# Substitutions in a minibinder directed at Hcp

The starting design is a 67-residue minibinder that lays its first β-strand alongside a strand of the target and rests its second helix on the adjoining sheet. The target is Hcp, the tube protein of the type VI secretion system, from a gammaproteobacterium.

Target sequence: MSIFVKYGDIQGQAEDSGHKNWMKVESMEWGINRSVASDTAVRGGREVGSVTSSDIKIVRRADRATPKLVMEATLGDGTDVEIHVTQRGKGSGEETYLKYTLQNAIISGYFTAADQDQKPVEHIVISFTQFTVEFTPYDESGNPEAPEMVGFDLATNDKV

Starting design: GKSLREQVEEFLEAIKKNPGSFSISIKFTEDGVKIEVSGPDSPEEFPEEPAELLAKFLFELLKAVSQ

Backbone model:
Amino acid sequence: MSIFVKYGDIQGQAEDSGHKNWMKVESMEWGINRSVASDTAVRGGREVGSVTSSDIKIVRRADRATPKLVMEATLGDGTDVEIHVTQRGKGSGEETYLKYTLQNAIISGYFTAADQDQKPVEHIVISFTQFTVEFTPYDESGNPEAPEMVGFDLATNDKV
Amino acid sequence: GKSLREQVEEFLEAIKKNPGSFSISIKFTEDGVKIEVSGPDSPEEFPEEPAELLAKFLFELLKAVSQ
């Protein structure tokens, strides 16, 4: 399994033919949660609390993208980000089965540490106002089936 | 025992009908996918499955909470 990130126009070093010059990352973490305020539970009927999304946290090794990621973390004001989670197809290529699209994304955290005999590790926290998730199933012959998509708009929680 | 799909469907119905708090955390690595959940009737541990199957589970959860 591989994870590729296209952060605006930032160029990484990925060599996969479908993701050339994307950033390849070692991990991606994301979550959702719902919290319920007790005073909203009895208004003429039971209410369900709102669902919120976490920021996305990625871990990667430093490469040519690092200077632009640092600039984005300090001076960025929002851009589009695309994240592909892939599997090895029946051929020799990588096949995307899960795709996140993030809108108005900023880097809200950037942390780096060096380890012996390895490129520095980078922990990057990405905040965004809207996202979509697309899932592509593959049949037993390795052919993609019609993708399905779901989207969330987090910015409407900030508008009054 | 219950299949992964049945566990997912039961959890989704529980969070939909029960106004309590829940959380879902998902981590993708080169070694696979880990899903952690908390909330009413949550499974104690999600089974180890191929990454694509766990991603399908994630997507079905997202569809359920987005509708």

All structures and binding outcomes described here are computational estimates, and none has been measured.

Binder residues F22, I24, I26 and F28 pair through their backbones with target R34, I32, W30 and M28, respectively. The F28 side chain lies among target M1, I3, V85 and L98. From the binder's second helix, A55, L58, F59 and L62 cover a largely hydrophobic surface that includes target W30, V133, F135 and V150. Each step modifies the working design, the best obtained up to that point, and every substitution is in the binder.

## Step 1: G20D, E52Q, F59L and L62F

Together, G20D, E52Q, F59L and L62F leave predicted affinity essentially unchanged. Loop residue D20 gains a salt bridge to target R46, and Q52 preserves the hydrogen bond to target Q87. L59 and F62 remain on the hydrophobic surface, though neither retains target V133. Gains and losses may cancel, and the starting design is kept.

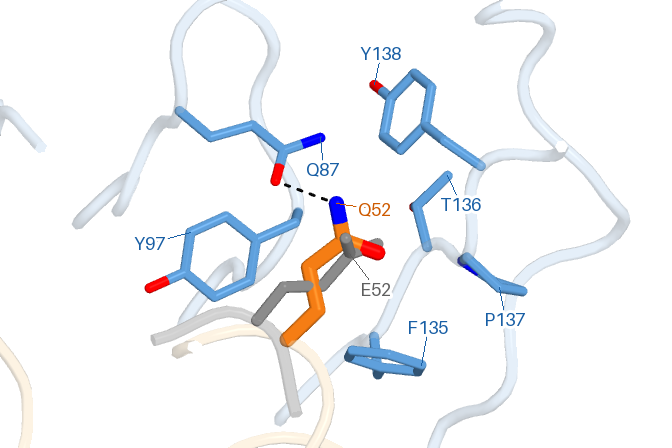
E52Q near target Q87, Y97 and F135, with the old side chain in gray, the new one in orange and target residues in blue. Only one of the repeated predictions is pictured each time, with dashes for its possible hydrogen bonds; only those that persist from model to model count as bonds in the text.

## Step 2: G20K, I24R, F59E and L62I

With G20K, I24R, F59E and L62I, the modelled interaction gets much weaker. The binder can no longer be placed reliably. I24 previously lay against target I32, and F59 against target V133, F135 and V150, so the cost of burying charges there is a plausible cause.

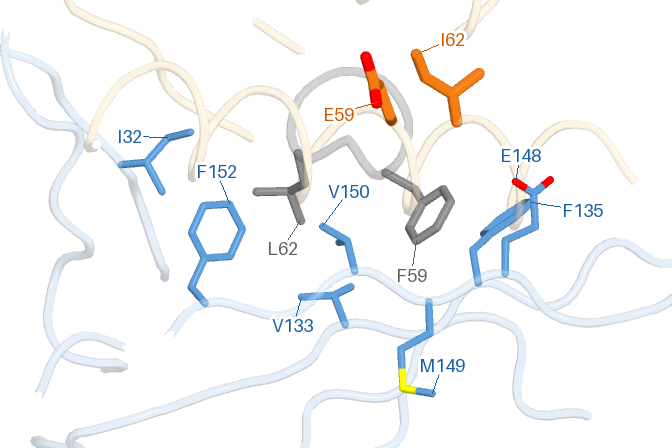
F59E and L62I, overlaid on the earlier pose, near target I32, V133, F135 and V150.

## Step 3: F22Y, E30Q, K63E and S66D

The combination of F22Y, E30Q, K63E and S66D is disfavored by the calculation. Its binding geometry is uncertain. K63E reverses a charge that formed a salt bridge with target E148 and may introduce repulsion, although its effect cannot be separated from the others.

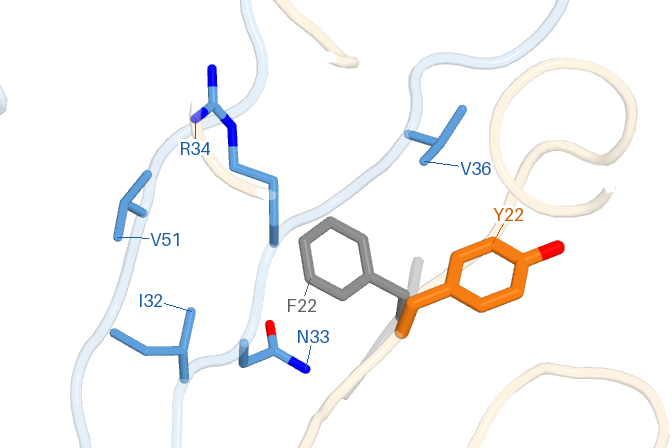
F22Y beside target I32, N33 and R34.

## Step 4: I15A, S21L, I26L and F28L

Predicted affinity falls steeply with I15A, S21L, I26L and F28L. No dependable arrangement of the complex emerges. In the working design, I26 lies against target W30 and F28 fills the site around target V85 and L98. Leucine is also hydrophobic, so side-chain shape may matter along this strand.

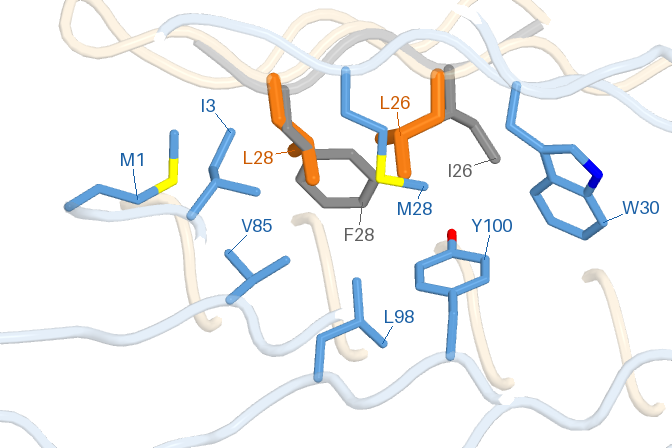
F28L and I26L near target M28, W30, V85 and L98.

## Step 5: L12I, E36S and F59I

Introducing L12I, E36S and F59I improves the modelled interface, and the variant becomes the working design. Positions 12 and 36 make no consistent contact with Hcp. I59 keeps target V133 and F135 and adds target E134, while withdrawing from the target's E148–V150 stretch. Binder E60 also ceases to sit near the similarly charged target E148. Better helix seating and reduced repulsion may both contribute.

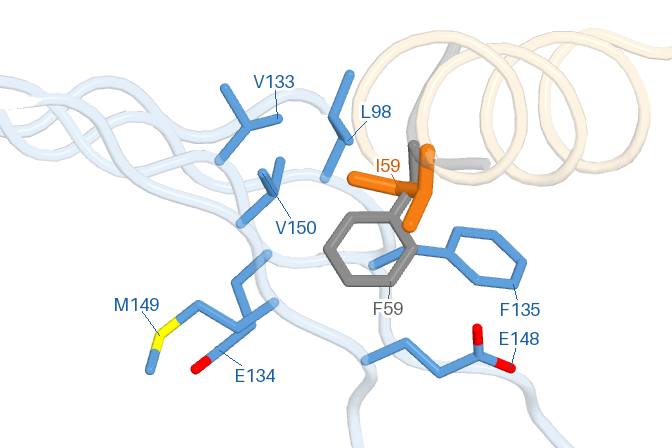
F59I among target V133, E134, F135 and E148.

## Step 6: F22K

F22K alone greatly weakens the modelled interaction. Lysine maintains backbone pairing with target R34 but loses the ring's packing against target N33 and R34. Binder I15, N18 and G20 also lose their hydrogen bonds to that arginine. The ring probably organizes this junction, whereas lysine brings a like charge to it.

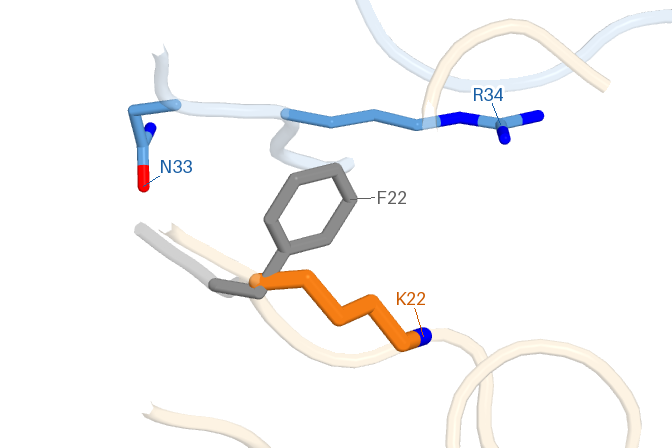
F22K beside target N33 and R34.

## Step 7: K63F

Predicted affinity falls with K63F. The salt bridge from the second helix to target E148 disappears, and the new ring only grazes target V150, apparently offering too little packing in return.

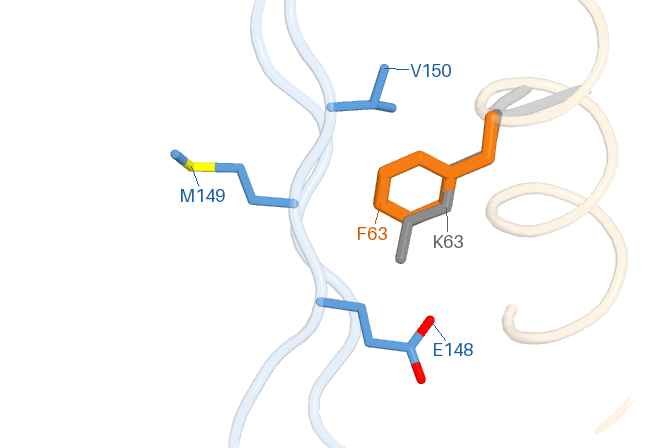
K63F near target E148, M149 and V150.

## Step 8: V33I

V33I is favored by the calculation and is carried forward. This second-strand position contacts target M1 both before and after. The extra methylene may fit more closely against the methionine, though no new partner accounts for the gain.

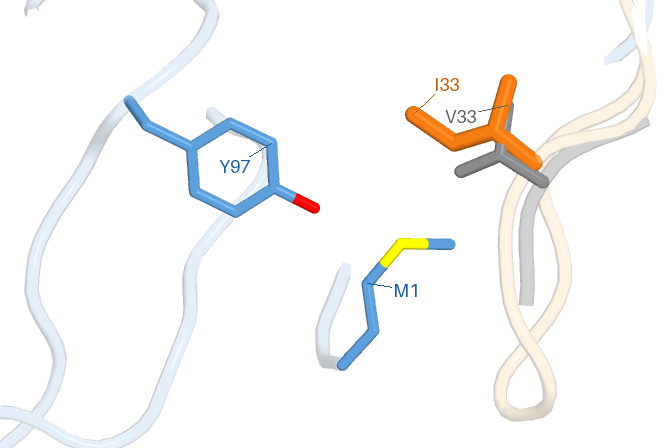
V33I near target M1 and Y97.

## Step 9: A51M, E52V, K56V and K63V

With A51M, E52V, K56V and K63V, the modelled interface deteriorates sharply. The binder shifts, and although M51 reaches target Y97, none of the new valines engages Hcp consistently. Positions 52 and 56 release target F135, and position 63 releases target E148 and V150. Valine may be too short here, and it is also a poor helix former.

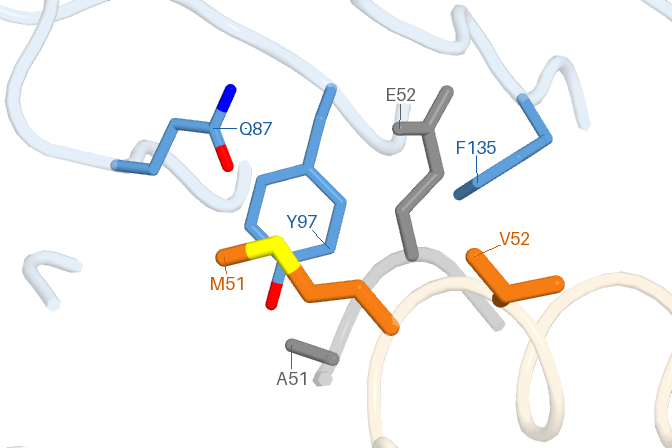
A51M and E52V near target Q87, Y97 and F135, with the old binder overlaid on the new pose.

## Step 10: A55I

On its own, A55I produces a large fall in predicted affinity. This helix position still contacts target Y97, L98 and F135. Elsewhere, some packing is gained and binder K27 loses a salt bridge to target E29. These changes do not clearly explain so large a loss.

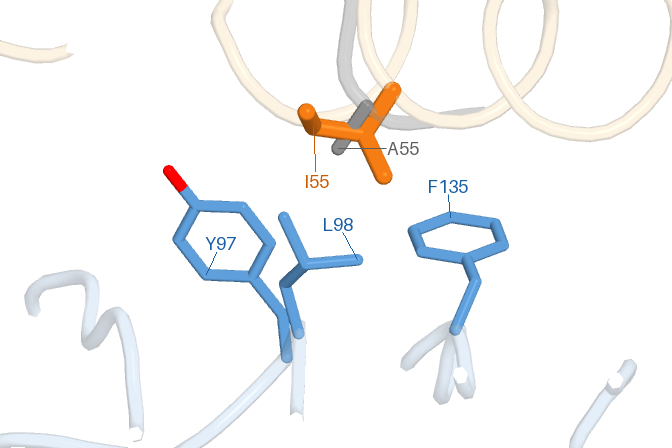
A55I against target Y97, L98 and F135.

## Step 11: D31K, F46I, P50M and A55I

When D31K, F46I and P50M accompany A55I, predicted affinity rises, and all four enter the working design. I55 contacts target L98 and F135 but no longer Y97. Binder F22 gains target I32, F28 gains target M1, and S25 hydrogen-bonds to target E29, while the K27 salt bridge is again lost.

Positions 31, 46 and 50 have no persistent contact with Hcp, yet together their substitutions reverse the outcome of A55I. They may adjust the binder's loops and the start of its second helix so that isoleucine fits.

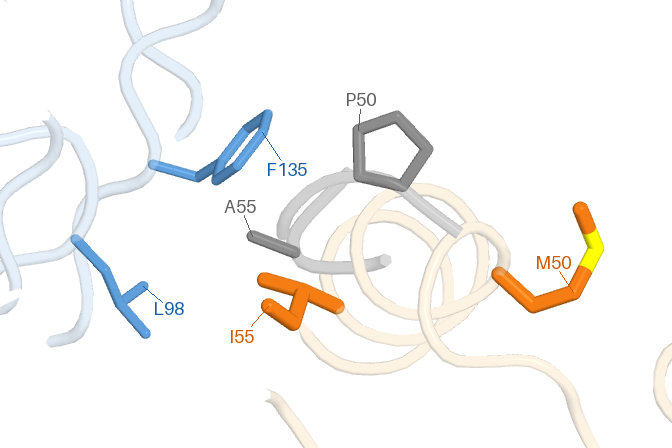
A55I and P50M with target L98 and F135, the old binder overlaid on the new pose.

## Step 12: F28D, E52D, L62E and K63W

The calculation strongly disfavors the set F28D, E52D, L62E and K63W. It finds no trustworthy placement for the binder. F28 had contacted target M1, M28, V85 and L98, and L62 had contacted target I32, F131, V150 and F152. Both nonpolar sites are likely to accommodate a carboxylate poorly.

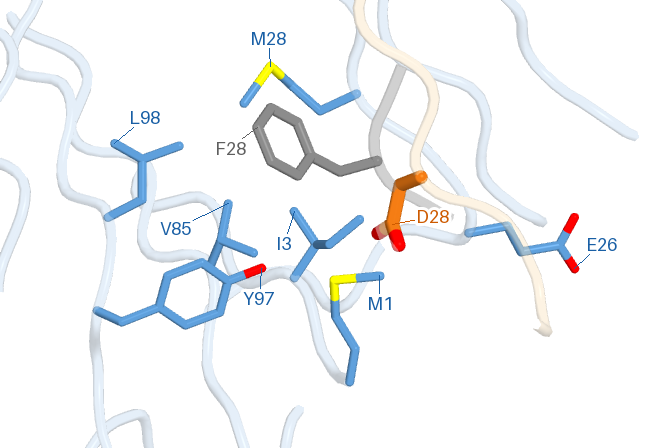
F28D, overlaid on the earlier pose, among target M1, M28, V85 and L98.

## Step 13: I26V, K27T, V65T and Q67Y

The modelled interaction gets weaker with I26V, K27T, V65T and Q67Y. The first three positions keep their partners, and terminal Y67 merely brushes target D158, so the contacts explain little. One possibility is that the hydroxyl of T65 suits target V51 and F152 less well than valine's methyl group.

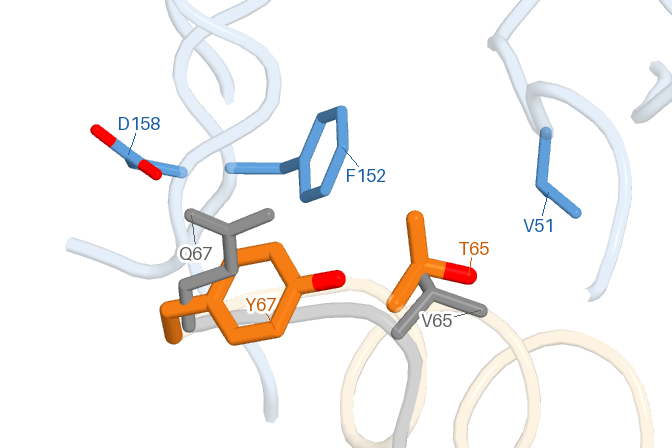
V65T and Q67Y near target V51, F152 and D158.

## Step 14: I15Y, F22D, S23Y and I26Y

Combining I15Y, F22D, S23Y and I26Y lowers predicted affinity greatly. The complex is too uncertain for new contacts to be assigned. F22D removes the ring that lay against target I32 and R34, and the bulky tyrosines may disturb the strand pairing or the binder's own fold.

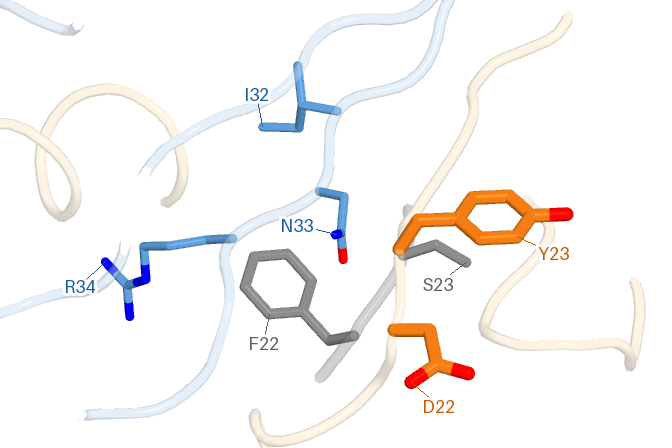
F22D and S23Y beside target I32, N33 and R34.

## Step 15: S21I, F22Q and E52V

Under S21I, F22Q and E52V, the modelled interface deteriorates markedly. I21 lacks serine's hydrogen bond to the backbone of target V36. Q22 stays paired with the target strand, but its packing moves from target I32 and R34 to V36, while V52 retains target F135. The result is consistent with a need for the ring at position 22.

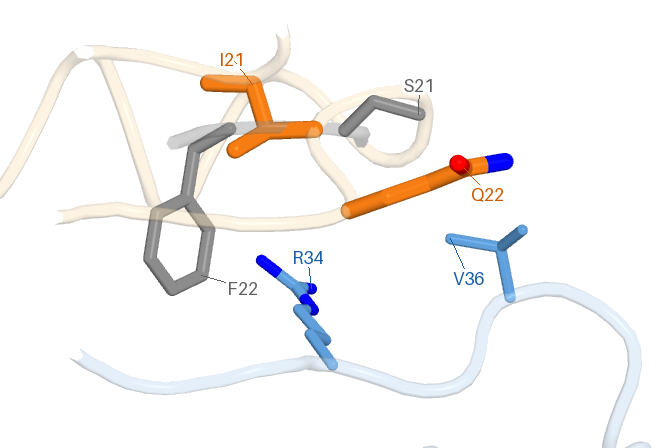
F22Q and S21I near target R34 and V36, with the old binder overlaid on the new pose.

## Step 16: S21Y, F28I, K56M and L58W

S21Y, F28I, K56M and L58W make the modelled interaction far weaker. I28 contacts target I3 and V85 but gives up target M1 and L98. Y21 exchanges a hydrogen bond for packing, W58 trades target I32 for G31, and M56 stays on target F135. Poorer filling at position 28 and extra bulk at 58 are possible causes.

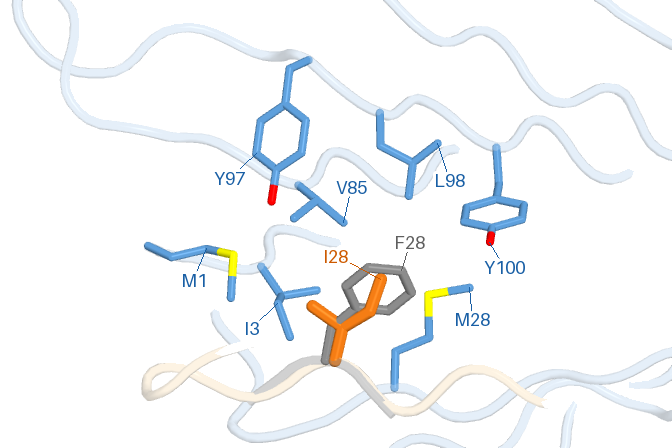
F28I among target M1, I3, V85 and L98.

## Step 17: N18F, S23M and E52L

Predicted affinity drops sharply with N18F, S23M and E52L. The substituted positions keep their contacts, but binder I15 loses its hydrogen bond to target R34, and F22 leaves target I32. The damage appears indirect, and a new salt bridge between binder K56 and target E148 does not offset it.

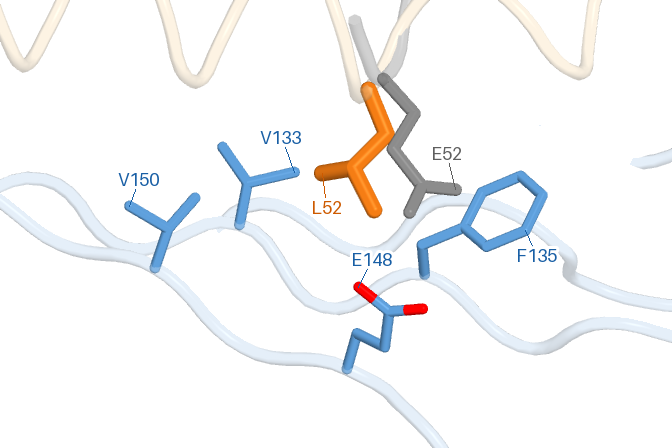
E52L with target F135 and E148, the old binder overlaid on the new pose.

## The resulting design

The best design is the one from step 11, with a predicted affinity far above that of the start. It carries L12I, D31K, V33I, E36S, F46I, P50M, A55I and F59I, and its interface is modelled with confidence.

Final design: GKSLREQVEEFIEAIKKNPGSFSISIKFTEKGIKISVSGPDSPEEIPEEMAELLIKFLIELLKAVSQ

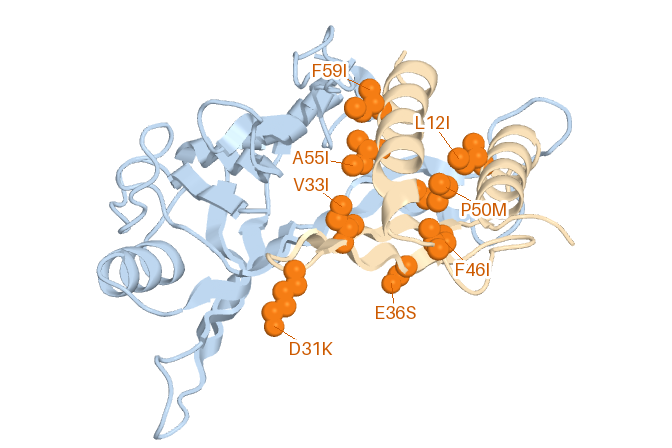
The final complex, with the target in pale blue, the binder in pale orange and side chains that differ from the start as orange spheres.

## What the predictions favor against Hcp

The predictions favor a binder strand paired with target E26 through R34 and anchored by phenylalanines. F22 lies against target I32 and R34, beside a loop that hydrogen-bonds to the arginine, and F28 occupies the site formed by target M1, M28, V85 and L98. The evidence is most direct for F22, since F28 changes only in combinations.

On the second helix, the calculation favors aliphatic residues at 55, 58, 59, 62 and 65, covering the surface around target W30, I32, F135, V150 and F152. Isoleucine at 55 is favored only alongside substitutions away from the interface. Isoleucine is also preferred to valine at strand position 33, and the long polar side chains E52, K56 and K63 are retained at the helix margin.

The predictions argue against charges at the hydrophobic positions 22, 24, 28, 59 and 62, against removing either aromatic anchor, and against replacing K63 or converting the polar margin wholesale to valine.